# An antibody Fv against a PAAR repeat-containing protein

The site on this PAAR repeat-containing protein from Burkholderiaceae posed a problem of mixed chemistry. It was built mostly from loops, with hydrophobic side chains lying among charged groups and exposed backbone. A binder had to cover the greasy parts while compensating any polar group it took out of water. All structures and binding outcomes here were computed, and none was measured.

Target sequence: MATMLAIKGNRTTTGGQVLEGDENFSDENGALAKDGGLASCGRCGHPGPMLGTAQGWGLTGATAAVKDNDIVACQCPRGVNRVIARSEYYDG

Starting Fv: VH: EVQLVQSGAEVKKPGSSVKVSCKASGYTFTYSYIHWVRQAPGQGLEWIGEILVHFDVTKYNQKFKDRATLTVDKSTSTAYMELSSLRSEDTAVYYCARSDVGSSELIFEVWGQGTLVTVSS VL: DIQMTQSPSSVSASVGDRVTITCKASQSIDDELAWYQQKPGKSPKLLIYKDNTLASGVPSRFSDSGSGTDFTLTISSLQPEDFATYFCQQYKDLPETFGGGTKVEIK

Predicted structure:
Amino acid sequence: MATMLAIKGNRTTTGGQVLEGDENFSDENGALAKDGGLASCGRCGHPGPMLGTAQGWGLTGATAAVKDNDIVACQCPRGVNRVIARSEYYDG
Amino acid sequence: EVQLVQSGAEVKKPGSSVKVSCKASGYTFTYSYIHWVRQAPGQGLEWIGEILVHFDVTKYNQKFKDRATLTVDKSTSTAYMELSSLRSEDTAVYYCARSDVGSSELIFEVWGQGTLVTVSS
Amino acid sequence: DIQMTQSPSSVSASVGDRVTITCKASQSIDDELAWYQQKPGKSPKLLIYKDNTLASGVPSRFSDSGSGTDFTLTISSLQPEDFATYFCQQYKDLPETFGGGTKVEIK
């Protein structure tokens, strides 16, 4: 099953958003988020890196893209802040 | 299969430190939280802390914050828990446990076999 | 910290009995509760989490119910392999905390 990938500006489950995307992997549909990129958190107020699990994407300076439901390592308890992917990009 | 294999039992004197290892196999180590939990003889379970392996991000139970250190060695797929300034009350079985970062619930799915640490004079 | 109060501390039961164990949280944990089984000399084993989600390989005689602060683990027909100690765990907030345990013993 294909999984949607996140782009800069996508929201998170706590009301945060993906703050960074790959400028070299972007178009009118958005800039693809990458492993280690920052997302904000609407609950704790501290941004954290996204743990991207979609391997095999040729992103600048990253080993993986970010799937729907991938975690954001902000200061909340584990698993509270997750990416809500909404884009035209799919893993799979 | 996902497995966590811990180092052997240790006997320590008060005031010393112990470092327990937890070697992981059967999954991508970086896509894990590794938790440490202890159980004193005849007692319940107590969460010490966790480490998100991919980013080396740690969170500790405040009870242990000043004495516990969680680390990982990604090249050997091994997590470590070091507890310093040992007291007799630290005598317990120490467990590592894993949560898969891809799971919707980050519960303790897989446990190591436990490591008995005995602190005595 | 969220306190988890588990009762009873022990229960004596026979094979085939229905066993009920309760766990009460000091504040709402929604449905973020897990149950573990531990046999003597062994590590805990995950049984059920959240809204009655059985871990892989766990028989259907195990079920849970509850939300908010009051939770129940039920073993509908106790089997010889079910004699063990059972722990609840909340995973809503840090530090994660466990109930004191319930030892299920043969009568």

Numbering runs sequentially along each chain rather than by an antibody scheme. Each trial made one replacement in the reference, the best design up to that point, beginning with the starting Fv.

## The tip of CDR-H2

With heavy-chain Phe55Tyr in place, the binder was predicted to fall far short of the reference. Phenylalanine had rested against target Gly36, Pro49, Met50, Leu51 and Ala73, whereas the variant had no reliable bound arrangement. The added hydroxyl was probably hard to accommodate on this largely nonpolar patch.

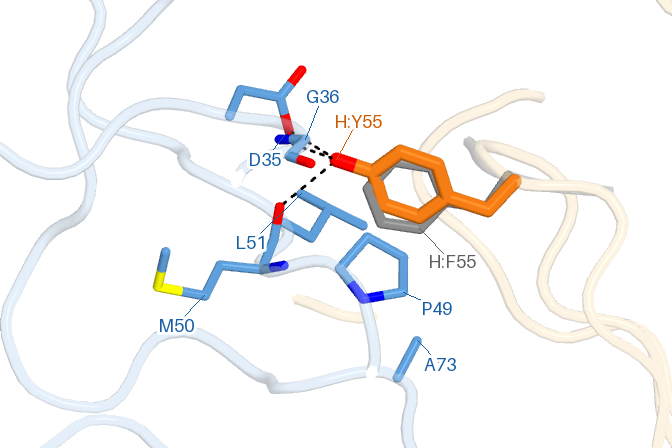
Heavy-chain Phe55Tyr is shown with the old side chain gray, the new one orange, and target residues including Gly36, Pro49, Met50 and Leu51 blue. These views use one predicted model apiece and draw its polar contacts as dashes; a bond that most other predictions lack is treated as absent in the text.

When heavy-chain His54Glu went into the binder, predicted affinity fell steeply. Histidine had hydrogen-bonded to target Asp35 and leaned on target Leu51. The variant could not be placed with confidence, but repulsion between the glutamate and that aspartate was a likely cause.

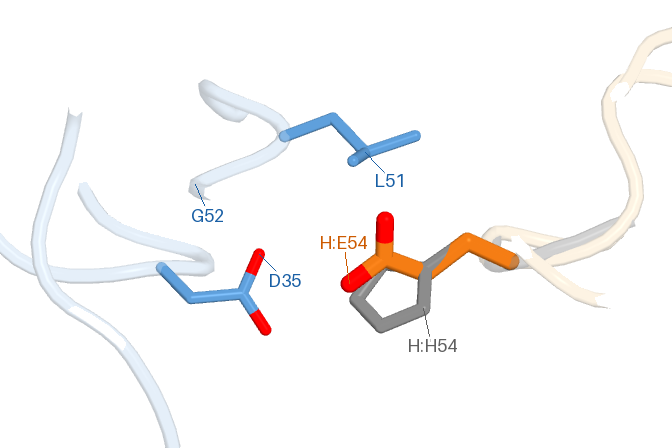
Heavy-chain His54Glu is laid onto the reference pose beside target Asp35, Leu51 and Gly52.

## Around target Arg78

For light-chain Glu96Trp, the computed verdict was strongly unfavorable. Glutamate had formed a salt bridge with target Arg78, and no convincing complex emerged with tryptophan. Either the lost charge or the added bulk could have been responsible.

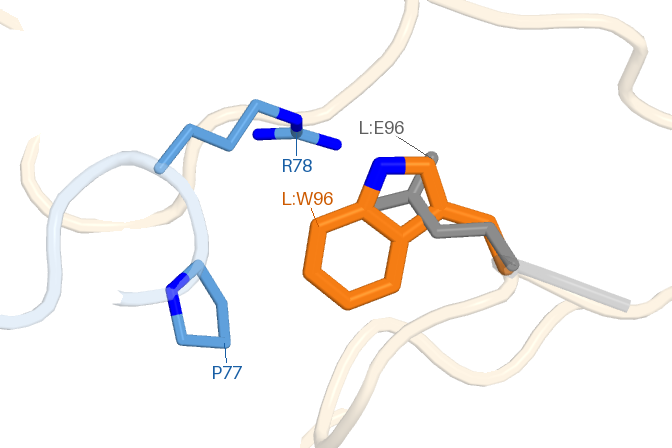
Light-chain Glu96Trp is shown with target Pro77 and Arg78.

Light-chain Leu94Tyr made the binder more potent in the prediction and was carried forward. Leucine had only contacted target Pro77. Tyrosine kept that contact and added a hydrogen bond to the backbone of target Arg78. A ring tipped with a hydroxyl seemed to suit a proline lying next to available backbone.

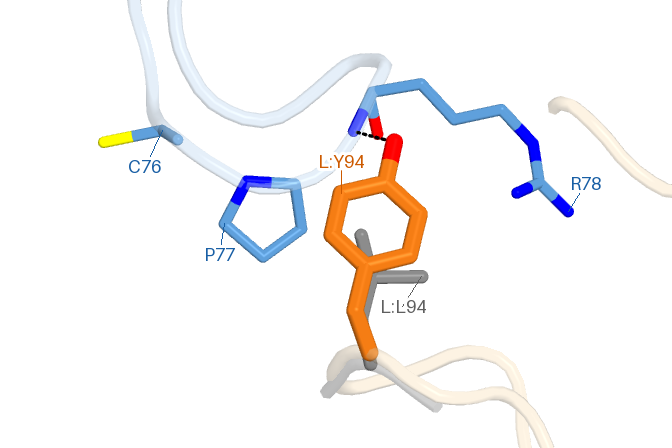
Light-chain Leu94Tyr appears beside target Cys76, Pro77 and Arg78.

Modelled binding of the heavy-chain Glu50Tyr variant showed a large loss against the new reference. This glutamate had supplied the other salt bridge to target Arg78, and the variant's position was uncertain. Neither acid had tolerated a bulky neutral substitute, suggesting that the arginine was best held by a pair of carboxylates.

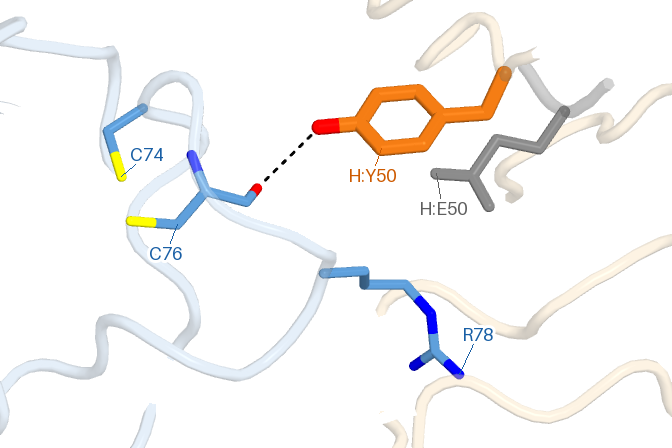
Heavy-chain Glu50Tyr is drawn with target Cys74, Cys76 and Arg78.

## Across CDR-H2 and CDR-H3

With heavy-chain Phe55Tyr in place again, now alongside light-chain Tyr94, the binder was predicted to underperform the reference. This time the ring kept phenylalanine's packing, and tyrosine added hydrogen bonds to target Asp35 and the backbone of target Gly36 and Met50. Those bonds may not have repaid the cost of stripping water from the hydroxyl and its partners.

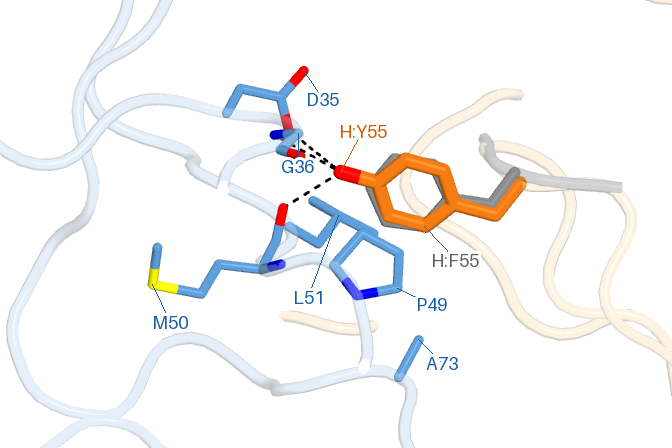
Heavy-chain Phe55Tyr is shown among target Asp35, Gly36, Pro49, Met50, Leu51 and Ala73.

Putting heavy-chain Leu106Val into the binder lowered computed affinity sharply. Valine still touched target Arg78, but the hydrogen bond from leucine's backbone to that residue was gone. Heavy-chain Glu50 and light-chain Tyr94 gained packing against the same arginine, and the heavy-chain Val101 backbone gained a bond to target Arg82, without making up the loss. The shorter, beta-branched side chain may have altered how the loop sat.

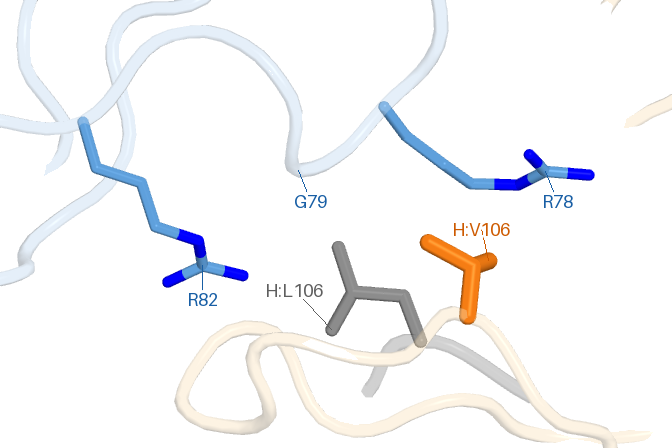
Heavy-chain Leu106Val appears with target Arg78, Gly79 and Arg82.

On heavy-chain Leu52Gly, the predicted verdict was heavily unfavorable. Leucine had bridged target Leu51 and Ile71, and the variant gave no trustworthy complex. Glycine presumably left a hydrophobic gap and may also have loosened the loop.

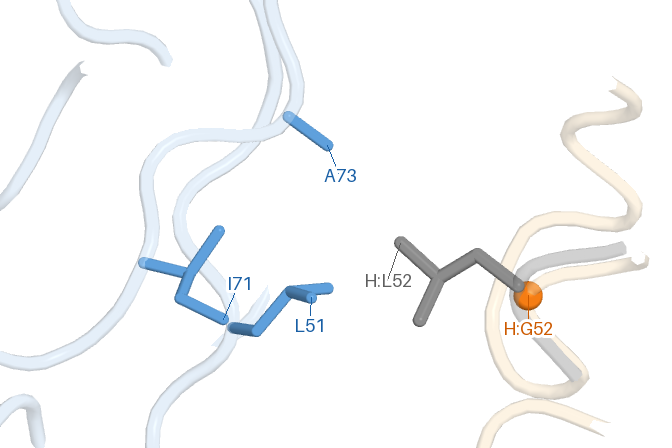
Heavy-chain Leu52Gly is drawn beside target Leu51, Ile71 and Ala73.

Heavy-chain His54Phe was predicted to make the binder much less potent, and its binding mode was unresolved. Phenylalanine could in principle cover target Leu51 as histidine had, but could not hydrogen-bond to target Asp35. Together with the glutamate result, this pointed to a need for a hydrogen-bond donor.

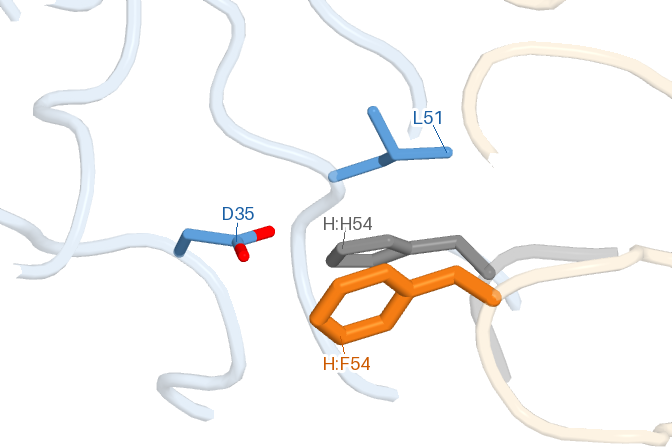
Heavy-chain His54Phe is laid onto the reference pose beside target Asp35 and Leu51.

Computed binding of the heavy-chain Val57Ile variant showed a gain, and it became the reference. Valine had made no consistent contact, while isoleucine just grazed target Pro49 and Ala73. Its extra carbon perhaps extended coverage of the hydrophobic patch, though so light a touch was thin evidence.

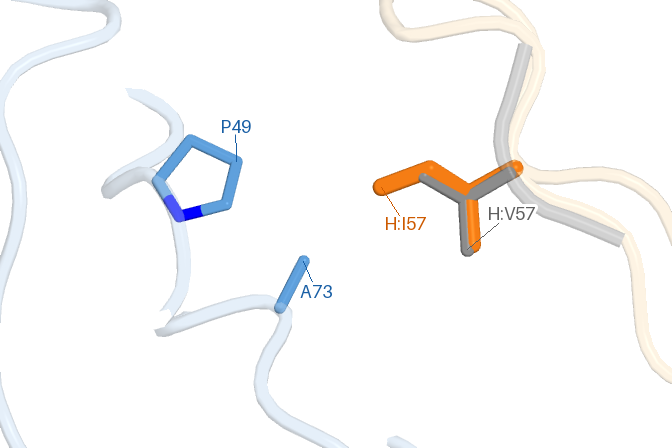
Heavy-chain Val57Ile is shown with target Pro49 and Ala73.

Carrying heavy-chain Val101Trp, the binder was expected to trail the reference by a wide margin. Valine had nestled against target Leu51 and Ile71, but the tryptophan variant found no dependable fit. The indole was probably too large for the space.

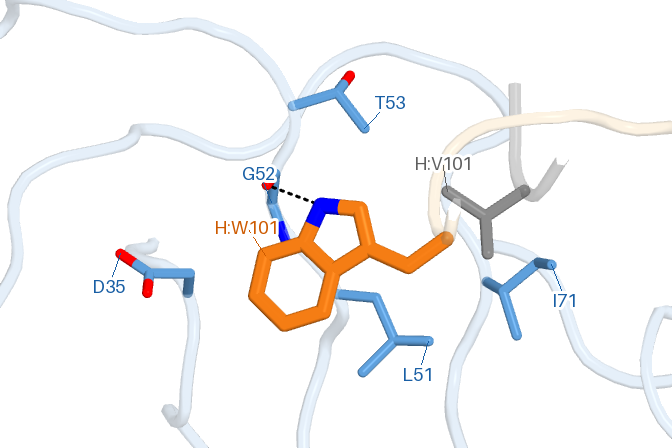
Heavy-chain Val101Trp appears among target Asp35, Leu51, Gly52, Thr53 and Ile71.

When heavy-chain Ile107Pro was introduced, predicted affinity rose, and the replacement was kept. Neither side chain made steady contact with the target, and heavy-chain Leu52 lost its packing against target Ile71, so the contacts did not explain the gain. Proline may have restricted CDR-H3 to a useful conformation.

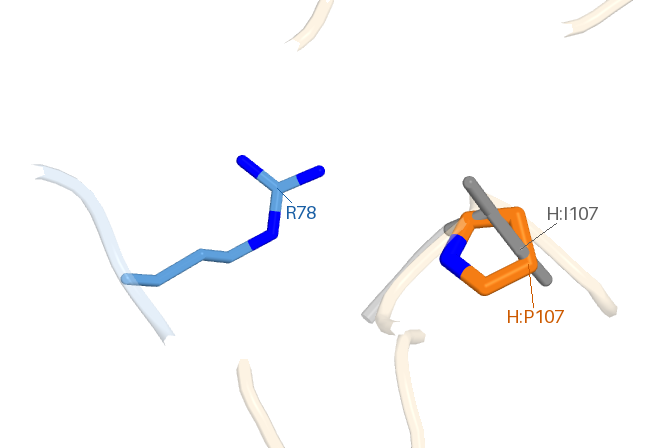
Heavy-chain Ile107Pro is drawn with target Arg78.

## Along the target loop from Pro77 to Arg82

For light-chain Tyr94Ala, the modelled verdict was unfavorable. Alanine lost both the contact with target Pro77 and the bond to the target Arg78 backbone, supporting the idea that tyrosine's reach mattered. Elsewhere, heavy-chain Leu52 came away from target Leu51, and target Arg82 traded a bond to the backbone of heavy-chain Ser104 for one to that of heavy-chain Val101.

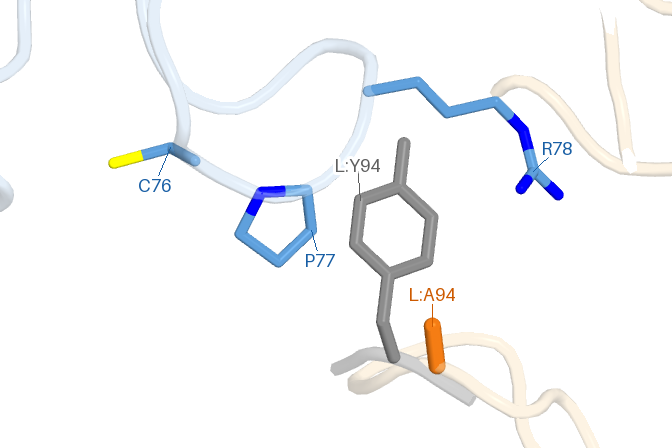
Light-chain Tyr94Ala is shown beside target Cys76, Pro77 and Arg78.

Heavy-chain Tyr33Phe left predicted potency about the same and was not adopted. Both rings lay against target Ile71 and Arg78, so the hydroxyl apparently contributed little.

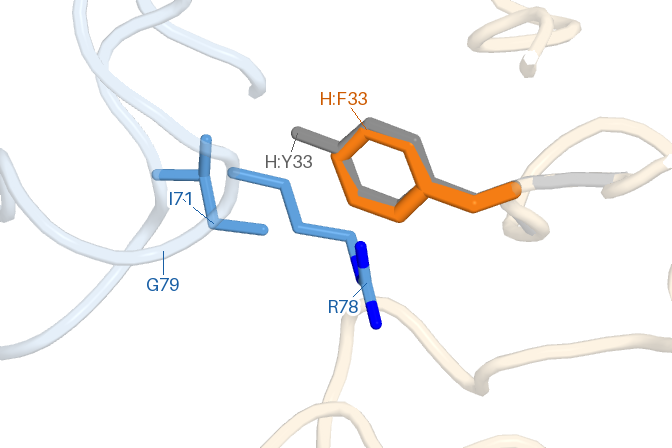
Heavy-chain Tyr33Phe appears with target Ile71, Arg78 and Gly79.

Computed binding of the heavy-chain Ser103Ala variant was roughly level with the reference, and serine stayed. The hydrogen bond to target Arg82 came from the binder's backbone and survived, which probably explained the tolerance. Heavy-chain Leu52 regained contact with target Ile71 to no evident benefit.

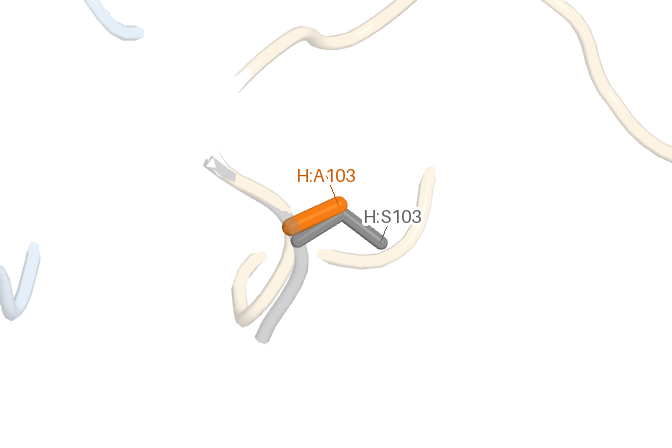
Heavy-chain Ser103Ala is shown with no target residue close enough to be drawn.

With light-chain Glu96Asp in place, the binder was predicted to outbind the reference, and the replacement was retained. Aspartate preserved the salt bridge to target Arg78, and light-chain Tyr94 gained packing against that arginine, although the heavy-chain Leu106 backbone lost its bond to it. A close approach of like charges, between light-chain Lys92 and target Arg43, also disappeared. The shorter acid may have let the light chain settle more comfortably. The result also suggested that losing the backbone bond was not the whole explanation for heavy-chain Leu106Val.

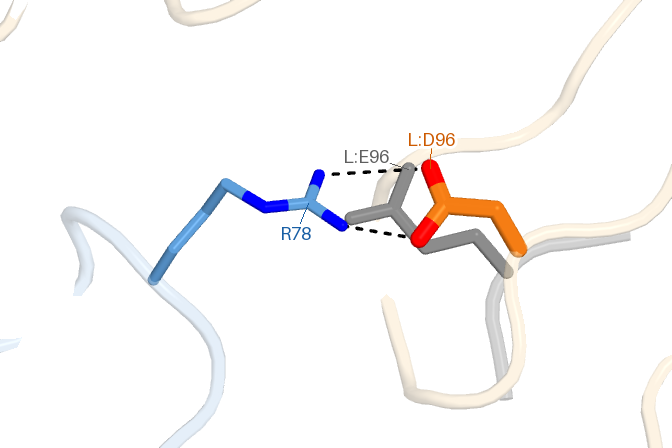
Light-chain Glu96Asp is drawn with target Arg78.

## The whole interface

The best design combined heavy-chain Val57Ile and Ile107Pro with light-chain Leu94Tyr and Glu96Asp. It was predicted to bind far better than the starting Fv, with a confidently modelled interface.

Final Fv: VH: EVQLVQSGAEVKKPGSSVKVSCKASGYTFTYSYIHWVRQAPGQGLEWIGEILVHFDITKYNQKFKDRATLTVDKSTSTAYMELSSLRSEDTAVYYCARSDVGSSELPFEVWGQGTLVTVSS VL: DIQMTQSPSSVSASVGDRVTITCKASQSIDDELAWYQQKPGKSPKLLIYKDNTLASGVPSRFSDSGSGTDFTLTISSLQPEDFATYFCQQYKDYPDTFGGGTKVEIK

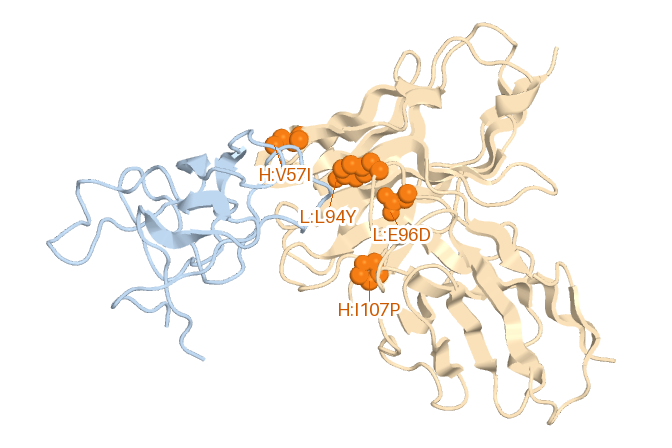
The final complex is shown with the target pale blue, the binder pale orange, and side chains that differ from the start as orange spheres.

The predictions favored a binder that held target Arg78 between two acids, heavy-chain Glu50 and light-chain Asp96, with light-chain Tyr94 covering target Pro77 and bonding to the adjacent backbone. Around that arginine, heavy-chain position 106 preferred leucine to valine, while heavy-chain position 33 accepted tyrosine or phenylalanine.

On the patch around target Leu51, they favored well-fitted nonpolar side chains at heavy-chain Leu52, Phe55 and Val101, with heavy-chain Ile57 at the rim and heavy-chain His54 as a partner for target Asp35. Heavy-chain Pro107 seemed to help indirectly, and heavy-chain position 103 took serine or alanine.

They disfavored aromatics in place of either acid and alanine at light-chain position 94. In the heavy chain, they also argued against glycine at 52, glutamate or phenylalanine at 54, tryptophan at 101, and tyrosine at 55, even when that tyrosine made extra hydrogen bonds.